# Shaping a nanobody against a Flavobacterium haem-binding protein

Our target is a haem-binding domain-containing protein from Flavobacterium. The site we are looking at combines helices with loops, one of which carries a run of serines followed by a phenylalanine.

Here is the target sequence: MTRKLKKIALVFFLMFVAIQFYQPKQNVSSSFDIGKNFANNYKVPPKILNSLQKACYDCHSNTTKYLWYDYIQPARLFVESHIKNGKEELNFNEFATYSNRKQQSKLEAISREIKSGTMPLSSYTQLHQDAILDETQKQEIISWIEQTINKE

And here is our starting binder, a 125-residue nanobody: EVQLVESGGGLVQPGGSLRLSCAASGVIYRTNIMGWFRQAPGKGREFVATHQSLRGEERTNYADSVKGRFTISRDNAGNSVYLQMNSLRAEDTAVYYCLFVGFPGSNLGDYTLYWGQGTQVTVSS

Predicted structure:
Amino acid sequence: MTRKLKKIALVFFLMFVAIQFYQPKQNVSSSFDIGKNFANNYKVPPKILNSLQKACYDCHSNTTKYLWYDYIQPARLFVESHIKNGKEELNFNEFATYSNRKQQSKLEAISREIKSGTMPLSSYTQLHQDAILDETQKQEIISWIEQTINKE
Amino acid sequence: EVQLVESGGGLVQPGGSLRLSCAASGVIYRTNIMGWFRQAPGKGREFVATHQSLRGEERTNYADSVKGRFTISRDNAGNSVYLQMNSLRAEDTAVYYCLFVGFPGSNLGDYTLYWGQGTQVTVSS
Repeated sequence: MTRKLKKIALVFFLMFVAIQFYQPKQNVSSSFDIGKNFANNYKVPPKILNSLQKACYDCHSNTTKYLWYDYIQPARLFVESHIKNGKEELNFNEFATYSNRKQQSKLEAISREIKSGTMPLSSYTQLHQDAILDETQKQEIISWIEQTINKE
Repeated sequence: EVQLVESGGGLVQPGGSLRLSCAASGVIYRTNIMGWFRQAPGKGREFVATHQSLRGEERTNYADSVKGRFTISRDNAGNSVYLQMNSLRAEDTAVYYCLFVGFPGSNLGDYTLYWGQGTQVTVSS
């Protein structure tokens, strides 16, 4: 039994070492399409833009800020999965390609997800502490979104 | 921090020309985008033209409504951008805003964005 546990632990260790060699393509863009980009099309204030960049853009933009532990498997796969799923749901670099109705729906969704605490995901913020929004940042984003929706 | 000062707006007759200037001051990153947007009364802000310098590659883009009539250019130092507007039409009447997007690092996800206060262009007979 003890020898069997030692063999099982060795297999897991070897698998852990082996998986470190798998590194999928990074989410990093070499281009910037200002015509499609959210921030300039909505005149996003610098403070709001900074908050959104820290909390949302790693998974909701064409460029992710990777930290050192984001390169360690299995975290690497977890991060890339969230980036893929997040970009499919909402991409701030492609925001202006959405119809006006979809843009308004996405703005409402951003406000709703921040209010409910659903976003940023707790699993993500446990590894990326700088993505955590404090209550002041949440209210600033929510208030700006509500003003922006009402003016349109 | 970047400050933008637009100039060159005014009143001109249809078919006339104007040259807009935008001077940037402050922390000017080598990788950047400068350009022009416009806003007519009662309408949203509309893309006009950009000049981008990304990783040493320079590119200009124009809105379809201004292609062939407007030309964007920059000075040698890269701190100023110009918009030469020819064959002006009544629908070109708007406040023209300068935009600066600066990229402090090598990746394009970390950027700053600044607007000018705008300069009025009026095309009327």

Residues are numbered sequentially along each chain, without an antibody scheme. Every structure here, and every verdict on whether binding rises, falls or holds, is computed rather than measured.

At the outset, the binder's I33, V101, F103 and Y111 gather around target F32, while its I33 and L99 meet target I34. We make each mutant from the best design so far, which we call the template.

## L108I

Relative to the template, L108I is predicted to disfavor complex formation. In CDR3, the binder's L108 rests against target S30 and S31. Isoleucine keeps those contacts and reaches S29. Elsewhere, binder F37 takes over from L113 against target N40, and binder Y111 gains a hydrogen bond to target Y57. These contacts don't explain the decline. We keep leucine.

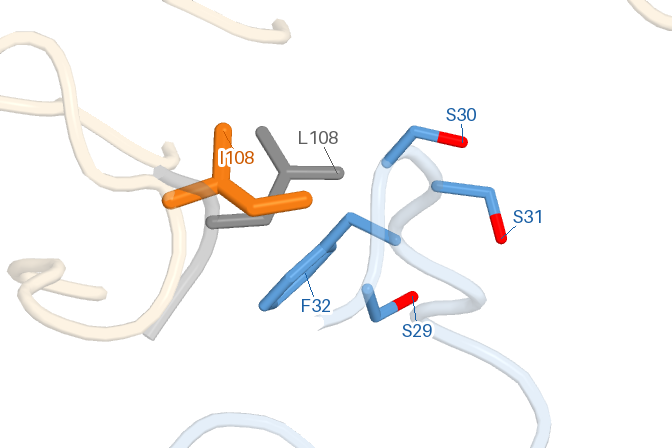
L108I beside target S29 to F32, with the old side chain gray, the new one orange and target residues blue. Throughout, dashed lines are the polar contacts of just the one model drawn; the text follows the consensus of the predictions, so the two can differ.

## V101Y

Swapping in V101Y is expected to leave us with a far weaker binder. This CDR3 valine sits against target F32, and with tyrosine the complex has no reliable predicted arrangement. A large ring plausibly overcrowds a space suited to a compact side chain. Valine stays.

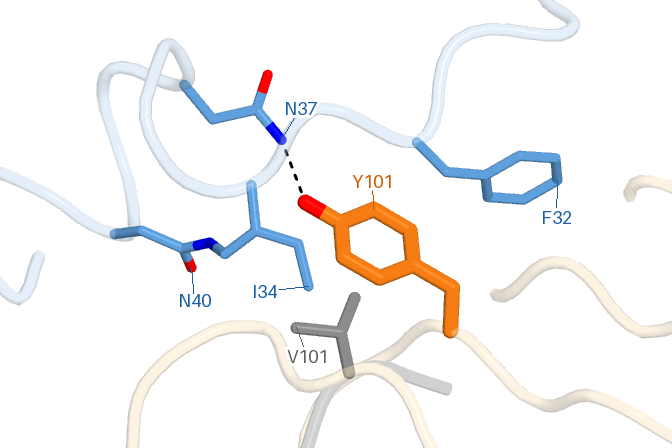
V101Y with target F32, I34, N37 and N40.

## Y111M

When introduced into this binder, Y111M severely impairs predicted binding. The CDR3 tyrosine lies against target F32, A39 and L49, hydrogen-bonds to N37, and makes a backbone hydrogen bond to Q53. The mutant cannot be placed with confidence. Methionine is hydrophobic but has neither ring nor hydroxyl, so we may infer that greasiness alone is insufficient. We keep tyrosine.

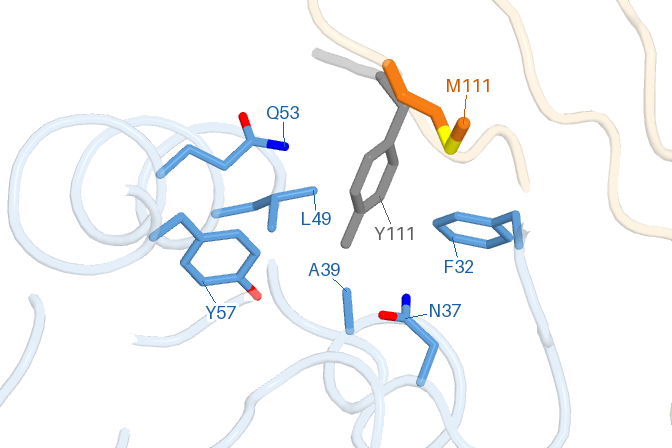
Y111M laid onto the template's pose, among target F32, N37, L49 and Q53.

## F103M

If F103M is introduced, binding is predicted to weaken sharply. The binder's F103, also in CDR3, meets target F32, one aromatic residue against another. With methionine the binding geometry becomes uncertain, perhaps because a flexible chain cannot supply that flat surface. The template stands.

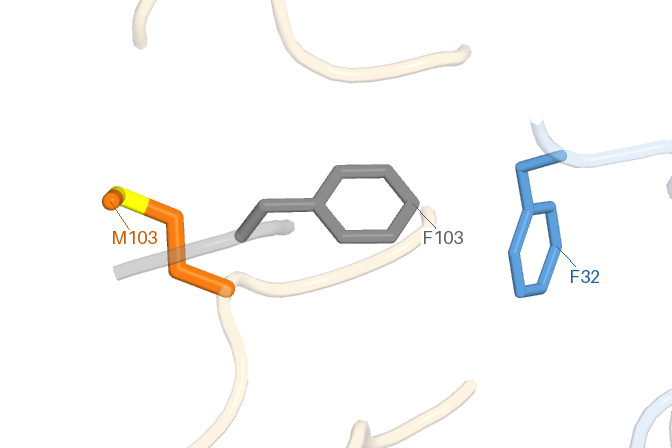
F103M superimposed on the template's pose, beside target F32.

## L108S and Y111S

Should the binder carry both L108S and Y111S, its predicted affinity falls steeply. We are trimming the leucine that covers target S30 and S31 and the tyrosine that reaches target F32, N37 and L49. No dependable complex emerges. Lost packing is a likely cause, although this pair alone cannot apportion the blame. Neither replacement is kept.

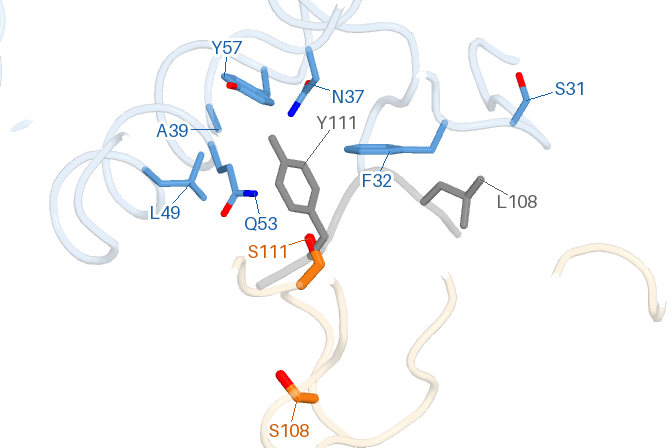
L108S and Y111S laid onto the template's pose, with target S31, F32, N37 and L49.

## L108S

Compared with the template, L108S alone seems, in the model, to strongly disfavor complex formation. Even with Y111 intact, the binder finds no convincing position. Serine might look a natural partner for target S30 and S31, but polar residues also offer surfaces to pack against. Together with the isoleucine result, this suggests that leucine's bulk and shape both matter, and we retain it.

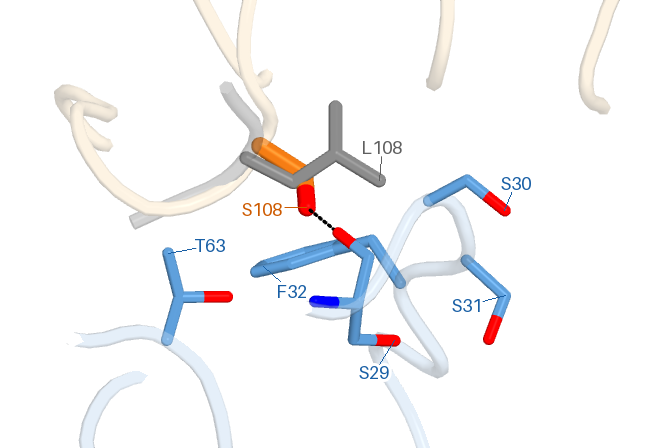
L108S with target S29 to F32 and T63.

## G109R

Swapping in G109R gives us a stronger predicted binder. This CDR3 glycine only grazes target Q53 and T63. Arginine stretches along target Y57, T63 and K65 and forms a salt bridge with D58, gains that apparently outweigh its closeness to the positive K65. The shifts around target N40 and Y57 seen with L108I recur, so they are unlikely to explain the gain by themselves. This mutant becomes the template.

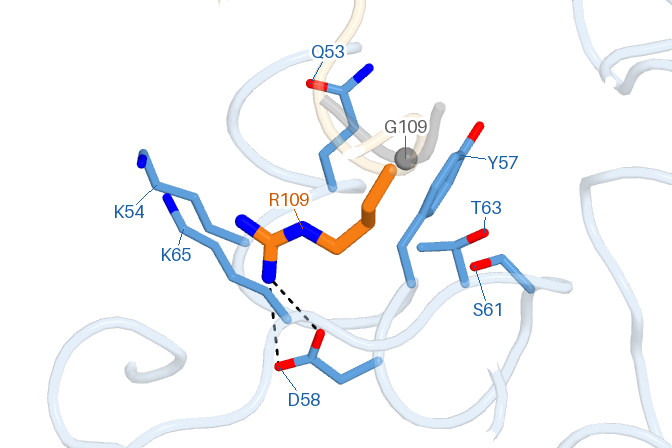
G109R with target Y57, D58, T63 and K65.

## R109L

Placed in the new template, R109L impairs modelled binding. Leucine still lies against target Y57, T63 and K65, but it cannot pair with D58, and the binder's D110 also loses its salt bridge to target K65. Since the packing survives, charge pairing probably contributes to arginine's advantage. Arginine stays.

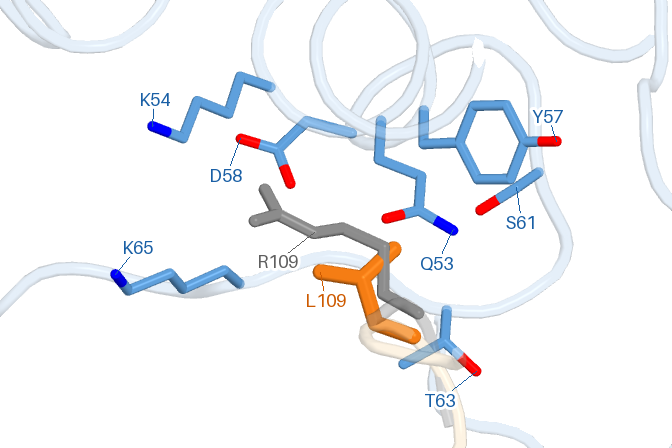
R109L with target Y57, D58, T63 and K65.

## R55K

If we introduce R55K, binding is expected to stay about the same. Here in CDR2, arginine touches target S30, whereas lysine keeps the charge but makes no lasting contact. That touch therefore seems to be worth little. The template is unchanged.

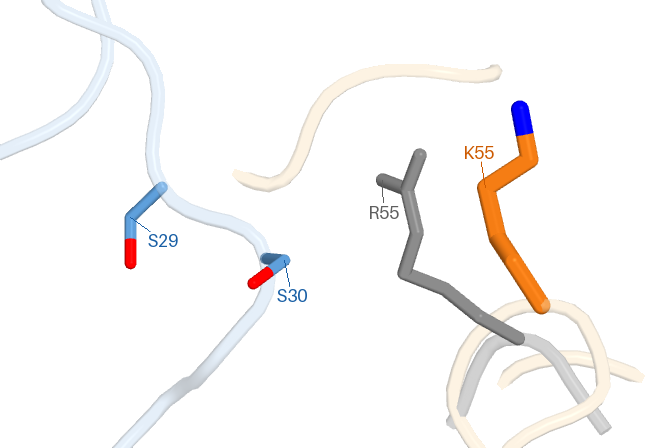
R55K with target S29 and S30.

## Y111K

Should the binder carry Y111K, its computed affinity drops drastically. In this template, the tyrosine nestles against target F32, L49 and Y57, with hydrogen bonds to N37 and Y57 and a backbone one to Q53. Lysine yields no trustworthy arrangement. Its charge may be unwelcome, but neutral methionine also fares badly, so the missing ring and hydroxyl are the simpler explanation. Tyrosine remains.

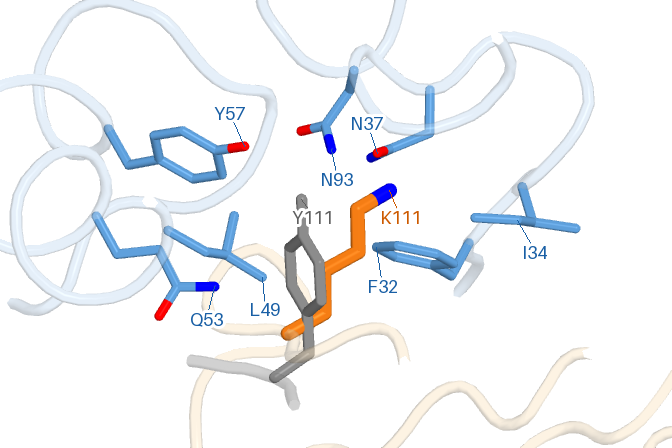
Y111K overlaid on the template's pose, among target F32, N37, L49 and Y57.

## F103L

Relative to the template, F103L is predicted to make complex formation less favorable. Leucine loses phenylalanine's steady contact with target F32. New contacts appear elsewhere, with binder F47, T50 and L108 meeting target G35, I34 and F32 respectively, yet they apparently fail to compensate. As with methionine, we infer a preference for the ring, and we keep it.

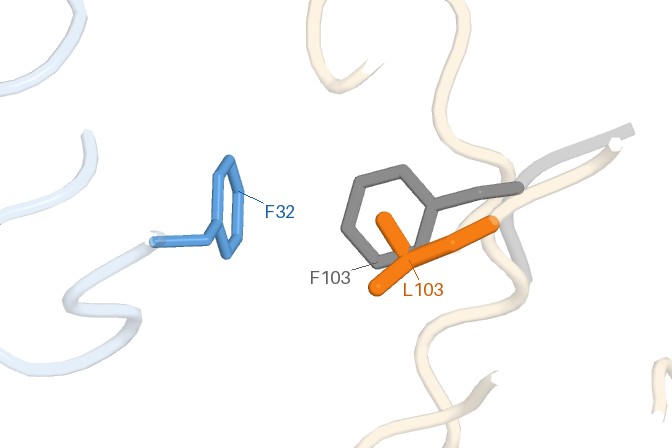
F103L with target F32.

## R55Y

Swapping in R55Y leaves a binder predicted to be about equally good. Tyrosine leans on target S30 as arginine does, which suggests that this CDR2 position has no particular need for positive charge. We stay with the template.

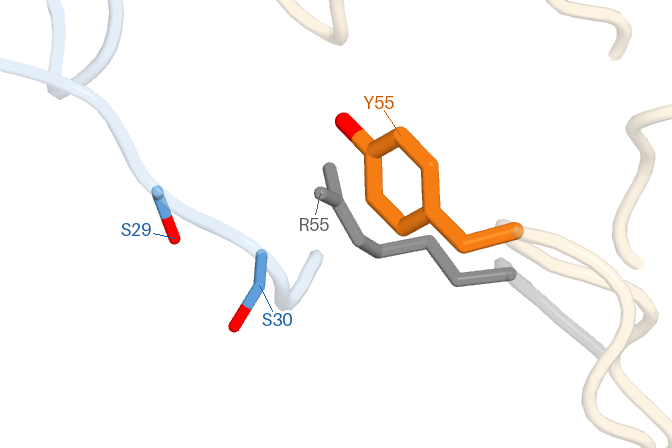
R55Y with target S29 and S30.

## D110L and L113M

When introduced together into CDR3, D110L and L113M impair predicted binding. Position 110 trades its salt bridge with target K65 for packing against Q53, while methionine at 113 touches target A39 just as leucine does. Binder R109 leaves target Y57 and the charge of K65, and hydrogen-bonds to the backbone of Q53. Binder V101 also loses target I34. We can suspect the broken salt bridge, but neither replacement is tested alone. Both are dropped.

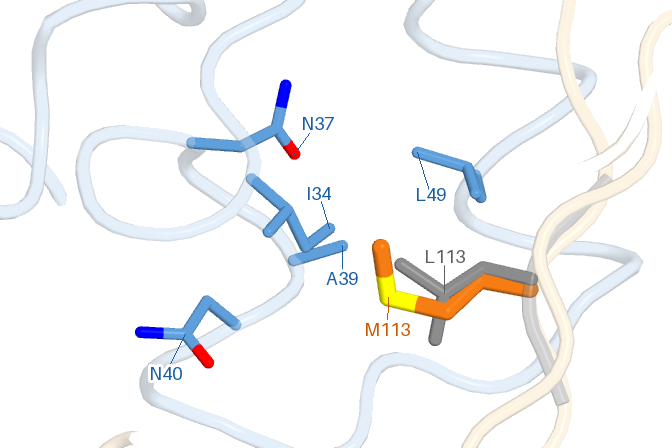
L113M with target I34, N37, A39, N40 and L49.

## L113W

If L113W is introduced, binding is predicted to improve. Where leucine meets only target A39, tryptophan spreads across F32, I34, N37, A39 and N40 and hydrogen-bonds to the backbone of A39. Binder I33 also picks up target I34, and binder L108 reaches target F32. A broad ring with a hydrogen-bond donor seems well suited to this partly hydrophobic, partly polar patch. We adopt this mutant as the template.

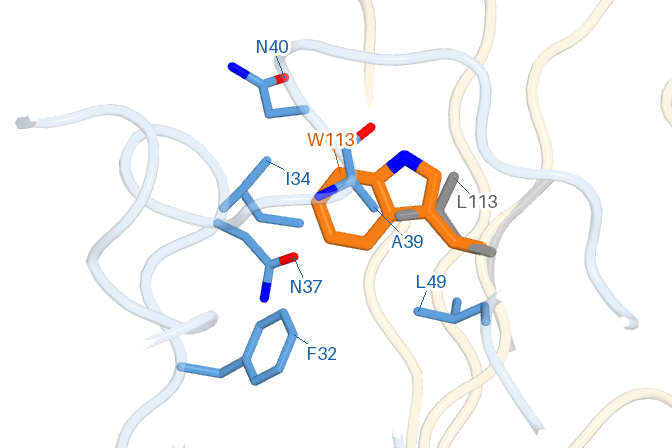
L113W with target F32, I34, N37, A39 and N40.

## Q52E and R55F

Should the binder carry Q52E and R55F, both in CDR2, its predicted affinity rises. Position 52 only brushes target F32, before and after. Arginine at 55 by now hardly reaches target S30, and phenylalanine finds no consistent partner. The contacts don't account for the gain, and we cannot credit either replacement separately. Both are carried forward.

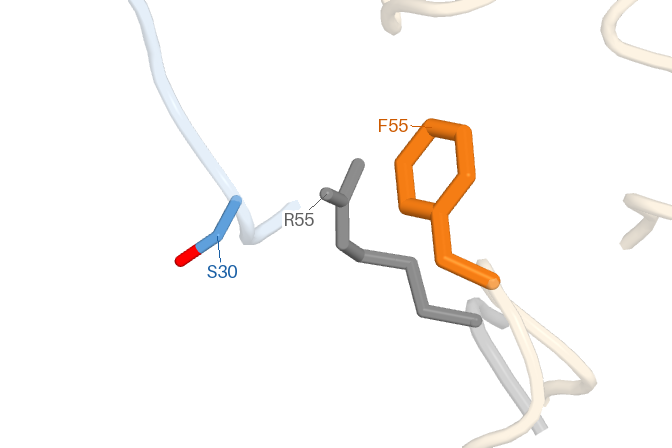
R55F with target S30.

## What this target wants from a binder

Our best design carries Q52E, R55F, G109R and L113W. It is predicted to bind far better than the starting nanobody, with moderate confidence in the modelled interface.

Here is its sequence: EVQLVESGGGLVQPGGSLRLSCAASGVIYRTNIMGWFRQAPGKGREFVATHESLFGEERTNYADSVKGRFTISRDNAGNSVYLQMNSLRAEDTAVYYCLFVGFPGSNLRDYTWYWGQGTQVTVSS

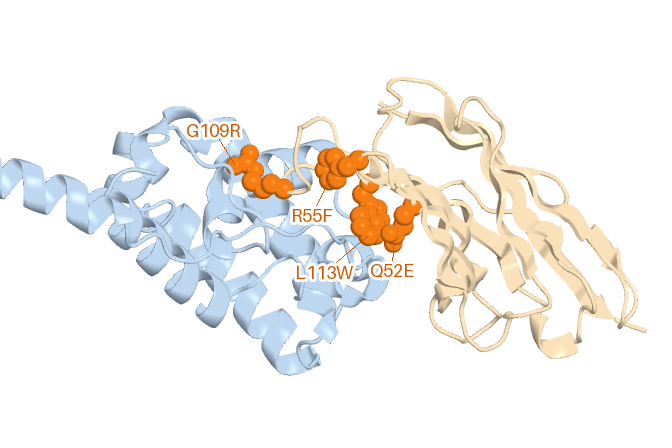
The whole final complex, with the target pale blue, the binder pale orange and side chains that differ from the start as orange spheres.

So what do the predictions favor? Above all, they favor a CDR3 that closely surrounds target F32. On the binder, that means a compact valine at 101, an aromatic ring at 103, and leucine at 108, which also covers the target's neighboring serines. They favor tyrosine at 111, combining packing with hydrogen bonds to target N37 and Y57, and a broad tryptophan at 113. Beside this cluster, they favor a long, positive side chain at 109 that reaches target D58.

Binder position 55 tolerates varied chemistry, and E52 with F55 is favored as a pair, for reasons we cannot see. The predictions steer us away from a bulky ring at 101, from removing the rings at 103 and 111, from shrinking or rebranching 108, and probably from trading the salt bridges to target D58 and K65 for hydrophobic contact alone.